The binder, a nanobody, covered a largely helical surface of a DUF2764 domain-containing protein from an Omnitrophica bacterium. Hydrophobic side chains lay there between a polar loop and a charged helix.

Target: MDKYYYFVAQLPALEFGQNTYITREYFLSQAQTWLGRRDFSLLLEADINNFSFGETKKALKEYREFEFNLRKGISLLRKPAGHAASEGKTDFLKQVVTQGSPLDIEKRLLEIRWKFIEEKEAGHYFDLEFLILYFLKLQILEVLFTFNKEKGTVVFDKFCEISIGVNI

Starting nanobody: EVQLVESGGGLVQPGGSLRLSCAASGYTSSIIAMGWYRQAPGKGREFVAAIISPRFTAYADSVKGRFTISRDNSKNTVYLQMNSLRAEDTAVYYCAAATSRSLLGVYWGQGTQVTVSS

Here is the predicted structure of the unmutated complex.
């Protein structure tokens, strides 16, 4: 239910590709003071890179299923033969994941995740589900700004290793 | 469910321009990406262009530099500006949308005919 009105009202709106003054550390420190122990534990389970199936809140379960299906779709694009059952469907995703630099591809995949999260925000305004979705978006922004600021080979190589394995 | 309606097709001379529009309706909040495909007589359907956001567009090699995909930020409408048209661009152009509920699923419009002929 909508039990986190005051906390949510203090949070800045997040926009894909826009810098934000709120950090993961600040967000979690505030969440720890507003949320009960169980809700905070559930919030901490939110991770854009985790698609494990398990018991959790509906919003996070839906995100994990989406992430699994996204990775499955990318994996199907790597198959050399016999992959034709969803030709029109896989063709669209193929164009998204095969054009441009590895960095361009990673940014597009992050934006696809962002759009999914925005859809799931519908009906969640001041509840734990909203905070879970908010935290996932904050993590997406962290990744985007790591790409822009650090150009750090280690971080970039890790993301490219996960995603580039689809199309080399 | 999502419905897509194309418009803007027609007859044009080589070197001419056309602007296609695709209006989405229904459960449009689920749309992650929109794009255009085309099908010439006797050929398979081919990818033309896609847009996730103004920042992220993709084009088939055959149309790069001549076609521009864009979206209306206030509506679920995408446009395909086609310049320097050639006879080989003659096809039925289909609007396509991918949704969060089926990343491998594509919703199709009815198609609009583009004919490039003297």
């Amino acid at each position: 239910m909508d039990k986190y009105y005051y906390f949510v009202a203090q949070l800045p709106a997040l926009e894909f590709g826009q810098n934000t003054y709120i950090t993961r550390e600040y967000f979690l420190s505030q969440a720890q003071t507003w949320l009960g122990r169980r809700d905070f534990s559930l919030l901490l389970e939110a991770d854009i890179n985790n698609f494990s199936f398990g018991e959790t809140k509906k919003a996070l379960k839906e995100y994990r299923e989406f992430e699994f299906n996204l990775r499955k779709g990318i994996s199907l694009l790597r198959k050399p033969a016999g992959h034709a059952a969803s030709e029109g469907k896989t063709d669209f995703l193929k164009q998204v994941v095969t054009q441009g630099s590895p960095l361009d591809i990673e940014k597009r995949l992050l934006e696809i995740r962002w759009k999914f999260i925005e859809e799931k925000e519908a009906g969640h305004y001041f509840d734990l589900e909203f905070l879970i979705l908010y935290f996932l978006k904050l993590q997406i922004l962290e990744v985007l700004f790591t790409f822009n600021k650090e150009k750090g080979t280690v971080v970039f190589d890790k993301f490219c290793e996960i995603s580039i394995g689809v199309n080399i | 469910e999502v419905q897509l309606v194309e418009s803007g097709g027609g007859l044009v001379q080589p070197g001419g321009s056309l602007r296609l529009s695709c209006a989405a309706s229904g459960y449009t909040s689920s749309i992650i990406a929109m794009g255009w495909y085309r099908q010439a007589p006797g050929k398979g359907r081919e990818f033309v262009a896609a847009i996730i956001s103004p920042r992220f567009t993709a084009y088939a090699d055959s149309v790069k530099g001549r076609f521009t995909i864009s979206r209306d930020n206030s509506k679920n409408t995408v446009y395909l500006q086609m310049n320097s048209l050639r006879a080989e661009d003659t096809a039925v152009y289909y609007c396509a949308a991918a949704t969060s509920r089926s990343l491998l699923g594509v919703y199709w419009g009815q198609g609009t005919q583009v004919t490039v002929s003297s």

Numbering ran sequentially along each chain, without an antibody scheme. All structures and effects on binding were computed, and none was tested by experiment. Each mutant was built from and compared with the reference, the best design so far.

## Mutant 1

Changing S to T at position 30, I to R at 52 and Y to F at 59 ranked worse. No reliable pose emerged. In CDR2, I52 had packed against target V96 and I112, where arginine may have been repelled by neighbouring R108 and K115.

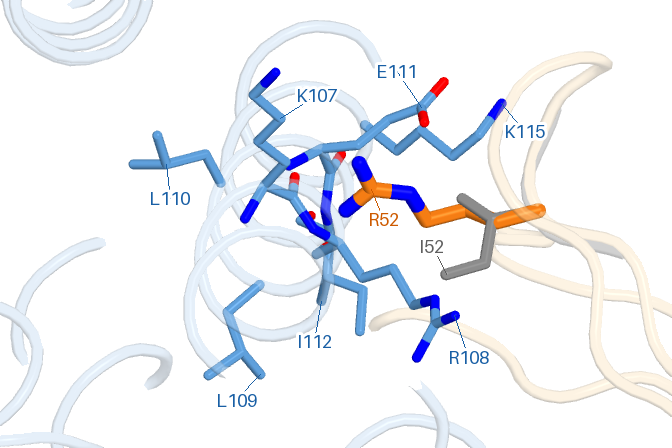
I to R at 52, overlaid on the earlier pose near target R108, I112 and K115, with the old side chain gray, the new orange and target residues blue. Only one of the repeated predictions is pictured each time, with dashes for its possible hydrogen bonds; the text goes by what most predictions agree on, which may be fewer bonds.

## Mutant 2

The calculation disfavored F to E at position 56, A to L at 98 and R to Y at 101. Placement became uncertain. The substitutions removed CDR2's aromatic ring from target K107, R108 and E111, and CDR3's salt bridge to target E119.

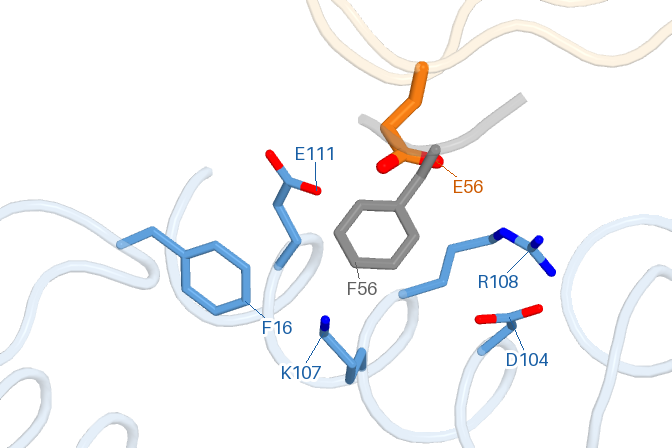
F to E at 56, near target K107, R108 and E111.

## Mutant 3

F to P at position 56, A to L at 58 and V to I at 106 were together predicted to be deleterious. No dependable model resulted. Proline may have constrained CDR2 while covering less of the target helix than F56 had.

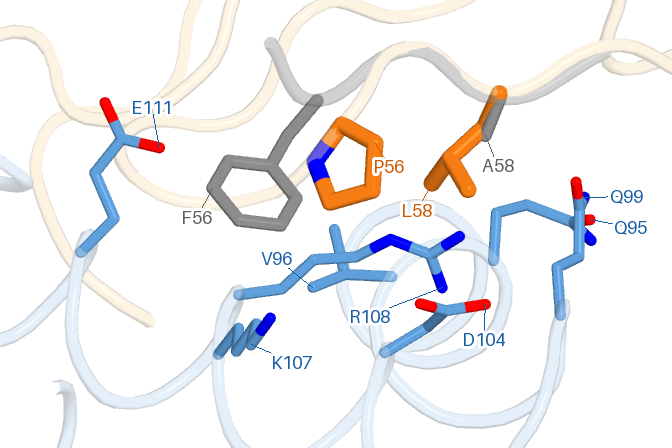
F to P at 56 and A to L at 58, overlaid on the earlier pose near target Q99 and R108.

## Mutant 4

Combining S to F at position 29, A to G at 58, L to D at 104 and V to I at 106 ranked worse. The pose was unresolved. Glycine removed the methyl group that had met target Q99, and aspartate brought charge near target L76 and L93, either possibly a cost.

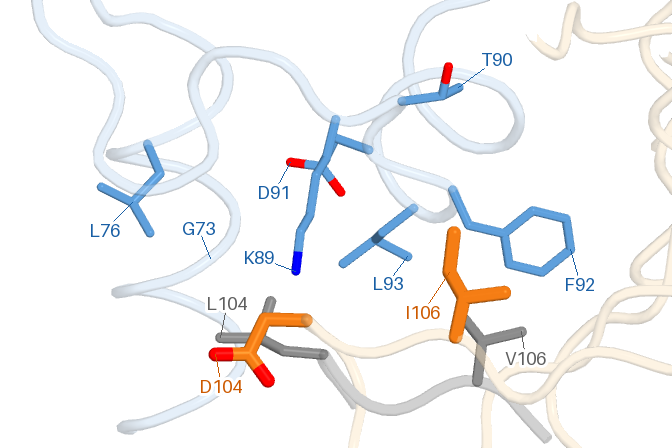
L to D at 104 and V to I at 106, near target L76, F92 and L93.

## Mutant 5

With S to V at position 53, A to V at 58 and L to N at 104, the modelled interface improved. V53 traded a hydrogen bond to target E111 for packing on K115, while V58 reached target Q95 as well as Q99. N104 hydrogen-bonded through its backbone to target T90, which leucine had only grazed.

The binder shifted: framework Y37 gained contacts with target T90 and D91, while Y59 lost its bond to target Q99. All three substitutions entered the reference.

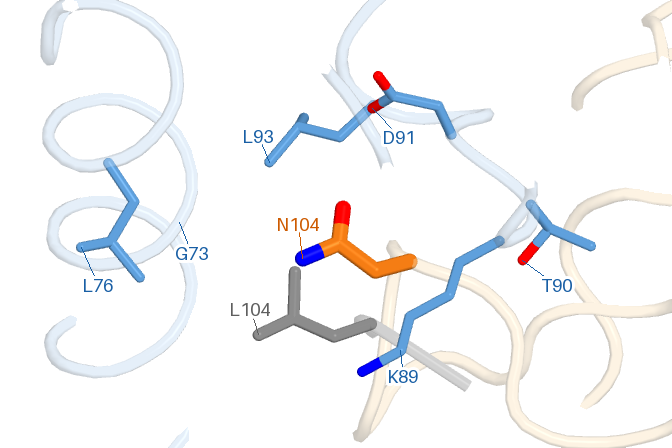
L to N at 104, near target K89, T90 and D91.

## Mutant 6

In CDR3, A to F at position 96, A to S at 98, L to Y at 103 and N to Y at 104 ranked far worse. No credible pose remained. Both alanines had lain against target F92, and L103 against target L70, L93 and I112, so the added rings may have caused crowding.

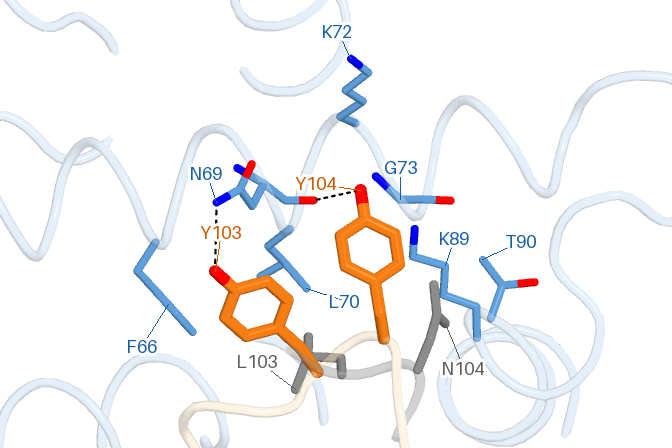
L to Y at 103 and N to Y at 104, near target F66, L70 and T90.

## Mutant 7

The modelled interface deteriorated with P to I at position 54, F to L at 56 and A to E at 96. I54 gave up proline's packing on target E111, and L56 met target R108 and E111 instead of Q99 and R108. Although E96 hydrogen-bonded to target T90, binder Y37 lost its packing on target F92, perhaps outweighing that gain.

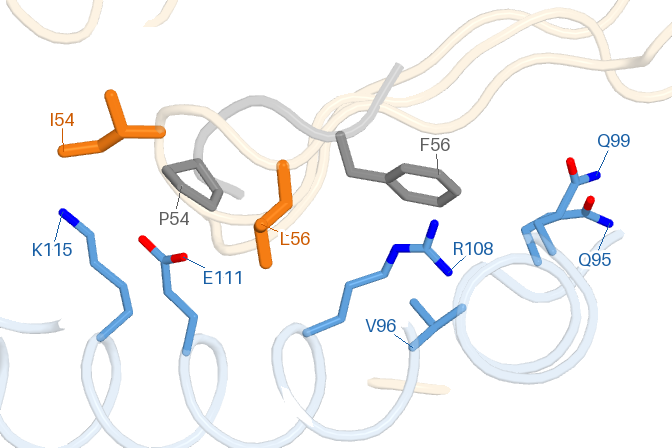
P to I at 54 and F to L at 56, near target R108, E111 and K115.

## Mutant 8

A to G at position 96, R to K at 101 and N to Y at 104 were jointly predicted to be neutral, leaving the reference unchanged. Y104 exchanged the bond to target T90 for bonds to the backbone of N69 and G73 and packing on K72, G73 and L76. Possibly offsetting this, G96 scarcely reached target F92, and K101 lost arginine's salt bridge to target E62.

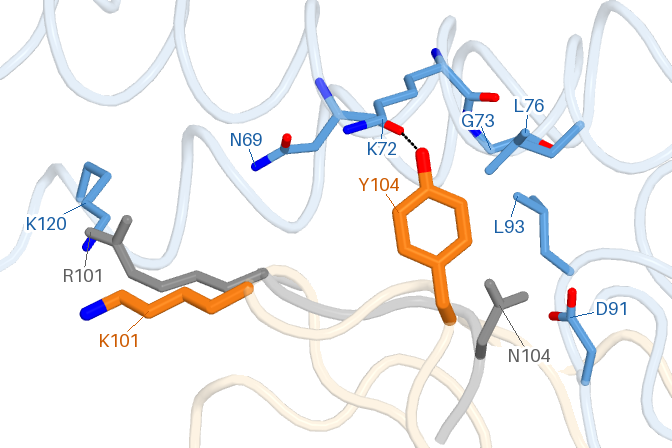
R to K at 101 and N to Y at 104, near target N69, G73 and K120.

## Mutant 9

The calculation strongly disfavored S to F at position 29, S to A at 30 and L to V at 103. The binder could not be placed reliably. Both CDR1 serines had been peripheral, whereas shortening L103 may have withdrawn it from target L70, L93 and I112.

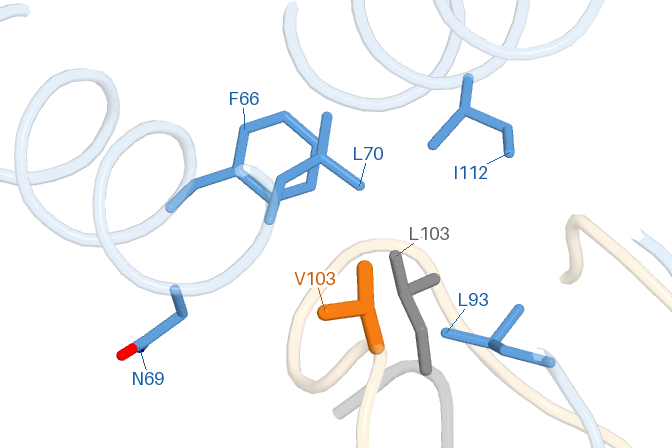
L to V at 103, near target L70, L93 and I112.

## Mutant 10

I to M at position 52, A to I at 96 and L to V at 103 ranked far worse, without a trustworthy pose. All three sites had met hydrophobic target residues, including F92, L93 and V96. The replacements were also nonpolar, suggesting that shape mattered.

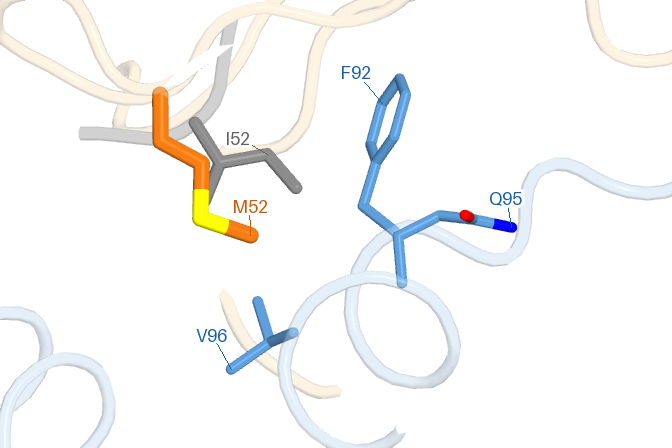
I to M at 52, overlaid on the earlier pose near target F92 and V96.

## Mutant 11

I to E at position 32, F to E at 56 and A to W at 97 were predicted to be strongly deleterious. I32 had packed on target K115, and F56 on target Q99 and R108. Acids might have complemented these basic residues, but no convincing complex formed, leaving the cause unclear.

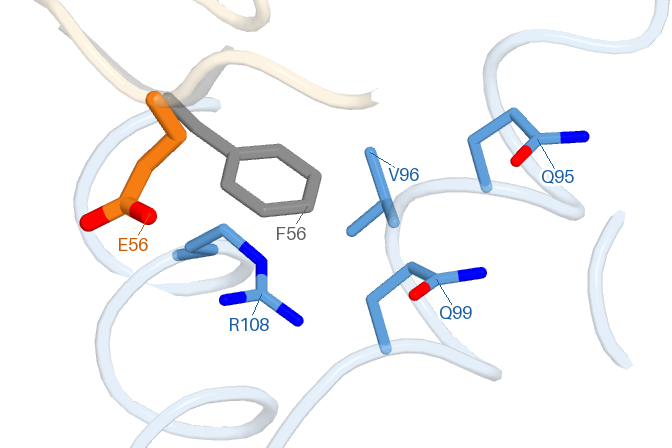
F to E at 56, overlaid on the earlier pose near target Q99 and R108.

## Mutant 12

A to E at position 98, S to F at 102 and V to S at 106 ranked far better. E98 kept its packing on target F92 and added hydrogen bonds to that residue's backbone and to T90. F102 covered target F66, N69, L70 and L93, where serine had made no stable contact. S106 bonded to the side chain and backbone of target T90, which valine had merely brushed.

Polar groups thus met the loop and a ring met the hydrophobic patch, plausibly explaining the joint gain. This mutant became the reference.

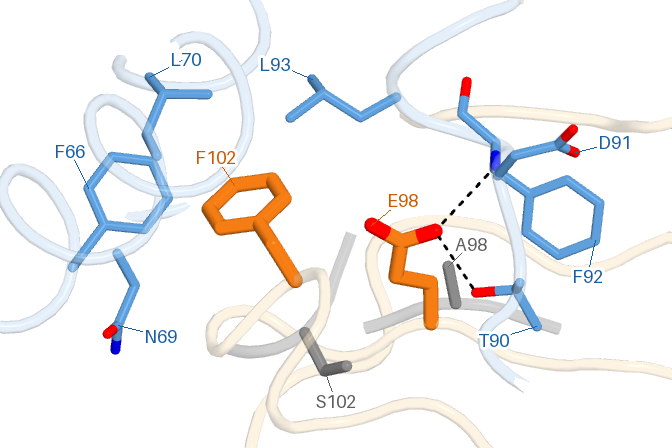
A to E at 98 and S to F at 102, near target F66, L70, T90 and F92.

## Mutant 13

The modelled interface deteriorated sharply with P to Y at position 54, F to K at 102 and S to Y at 106. Y54 met target E119 instead of E111 and K115, K102 left the hydrophobic patch, and Y106 lost both hydrogen bonds to target T90. The binder also shifted, losing CDR2 packing on target V96 and Q99.

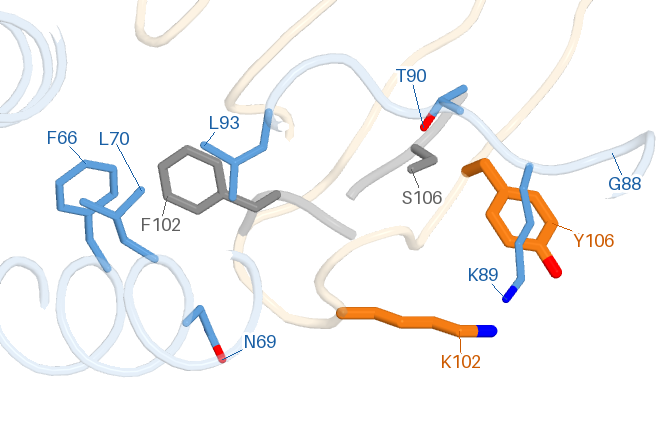
F to K at 102 and S to Y at 106, near target F66, L70 and T90.

## Mutant 14

A to L at position 96, E to D at 98 and L to I at 103 were strongly disfavored by the calculation. L96 and D98 still touched target F92, but aspartate, one carbon shorter, made neither of glutamate's hydrogen bonds. I103 lost the backbone bond to target K89, and binder S106 and W108 lost bonds to the same loop.

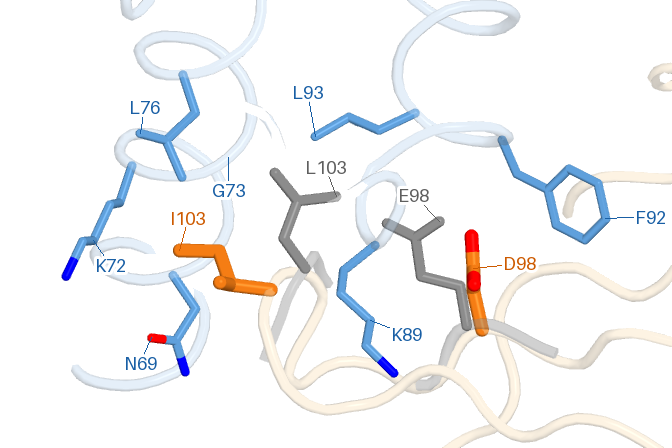
E to D at 98 and L to I at 103, near target L76, K89 and F92.

## Mutant 15

I to R at position 52, F to Y at 56, L to K at 103 and Y to T at 107 ranked far worse. Modelling settled on no clear pose. Charges replaced nonpolar groups that had met target V96 and L76, a likely mismatch.

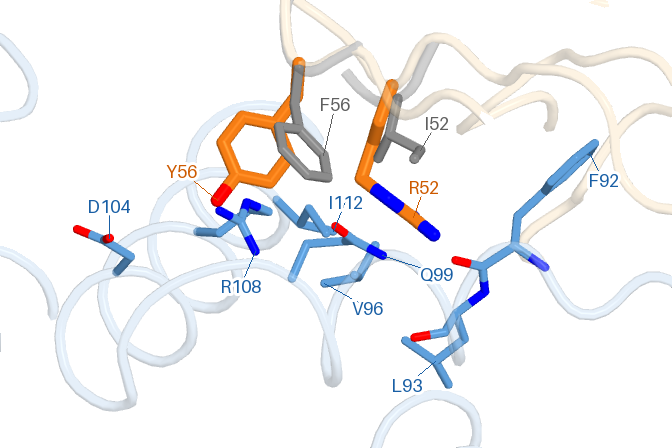
I to R at 52 and F to Y at 56, overlaid on the earlier pose near target V96 and R108.

## Mutant 16

I to F at position 32, M to E at 34, P to S at 54 and V to L at 58 were predicted to be strongly beneficial. F32 packed on target F92, L93, V96 and I112, where isoleucine had no lasting contact. L58 added target V96 to Q95 and Q99. S54 lost proline's contacts, but neighbouring R55 gained a salt bridge to target E111. E34, like methionine, hardly touched target F92. Fuller hydrophobic coverage probably contributed, and all four substitutions were kept.

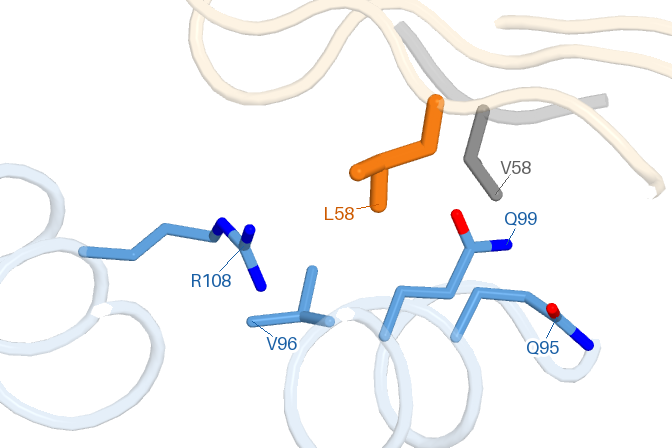
V to L at 58, near target Q95, V96 and Q99.

## The resulting design

Mutant 16, which also carried the substitutions of mutants 5 and 12, was the best overall. It ranked far better than the start, with a confidently predicted interface.

Final nanobody: EVQLVESGGGLVQPGGSLRLSCAASGYTSSIFAEGWYRQAPGKGREFVAAIIVSRFTLYADSVKGRFTISRDNSKNTVYLQMNSLRAEDTAVYYCAAETSRFLNGSYWGQGTQVTVSS

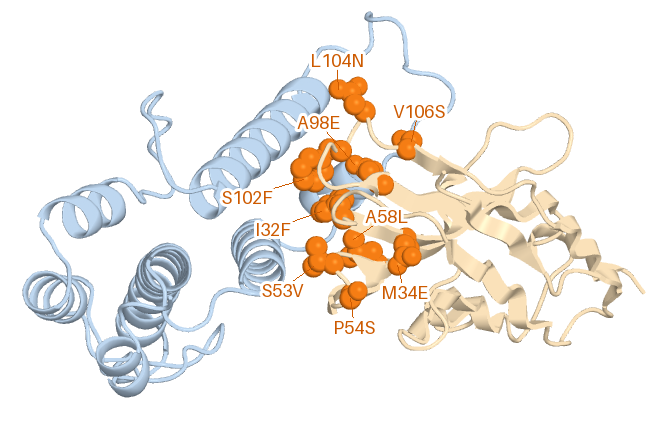
The final complex, with the target pale blue, the binder pale orange and side chains differing from the start as orange spheres.

The predictions favored aromatic rings at binder positions 32 and 102 over the target's hydrophobic surface, with aliphatic I52 and L58 against target V96. The target's G88 to D91 loop suited hydrogen-bonding partners, notably binder Y37, E98 and S106. Along the charged helix, binder R55 paired with target E111, and binder F56 lay against target R108.

The calculations argued against enlarging binder A96, shortening E98 or placing charge at 52 or 102. Every mutant replacing binder I52, F56 or L103 also ranked worse. Because substitutions always came in groups, these preferences remained inferences: leucine at 58, for instance, appeared in both a disfavored mutant and the best design.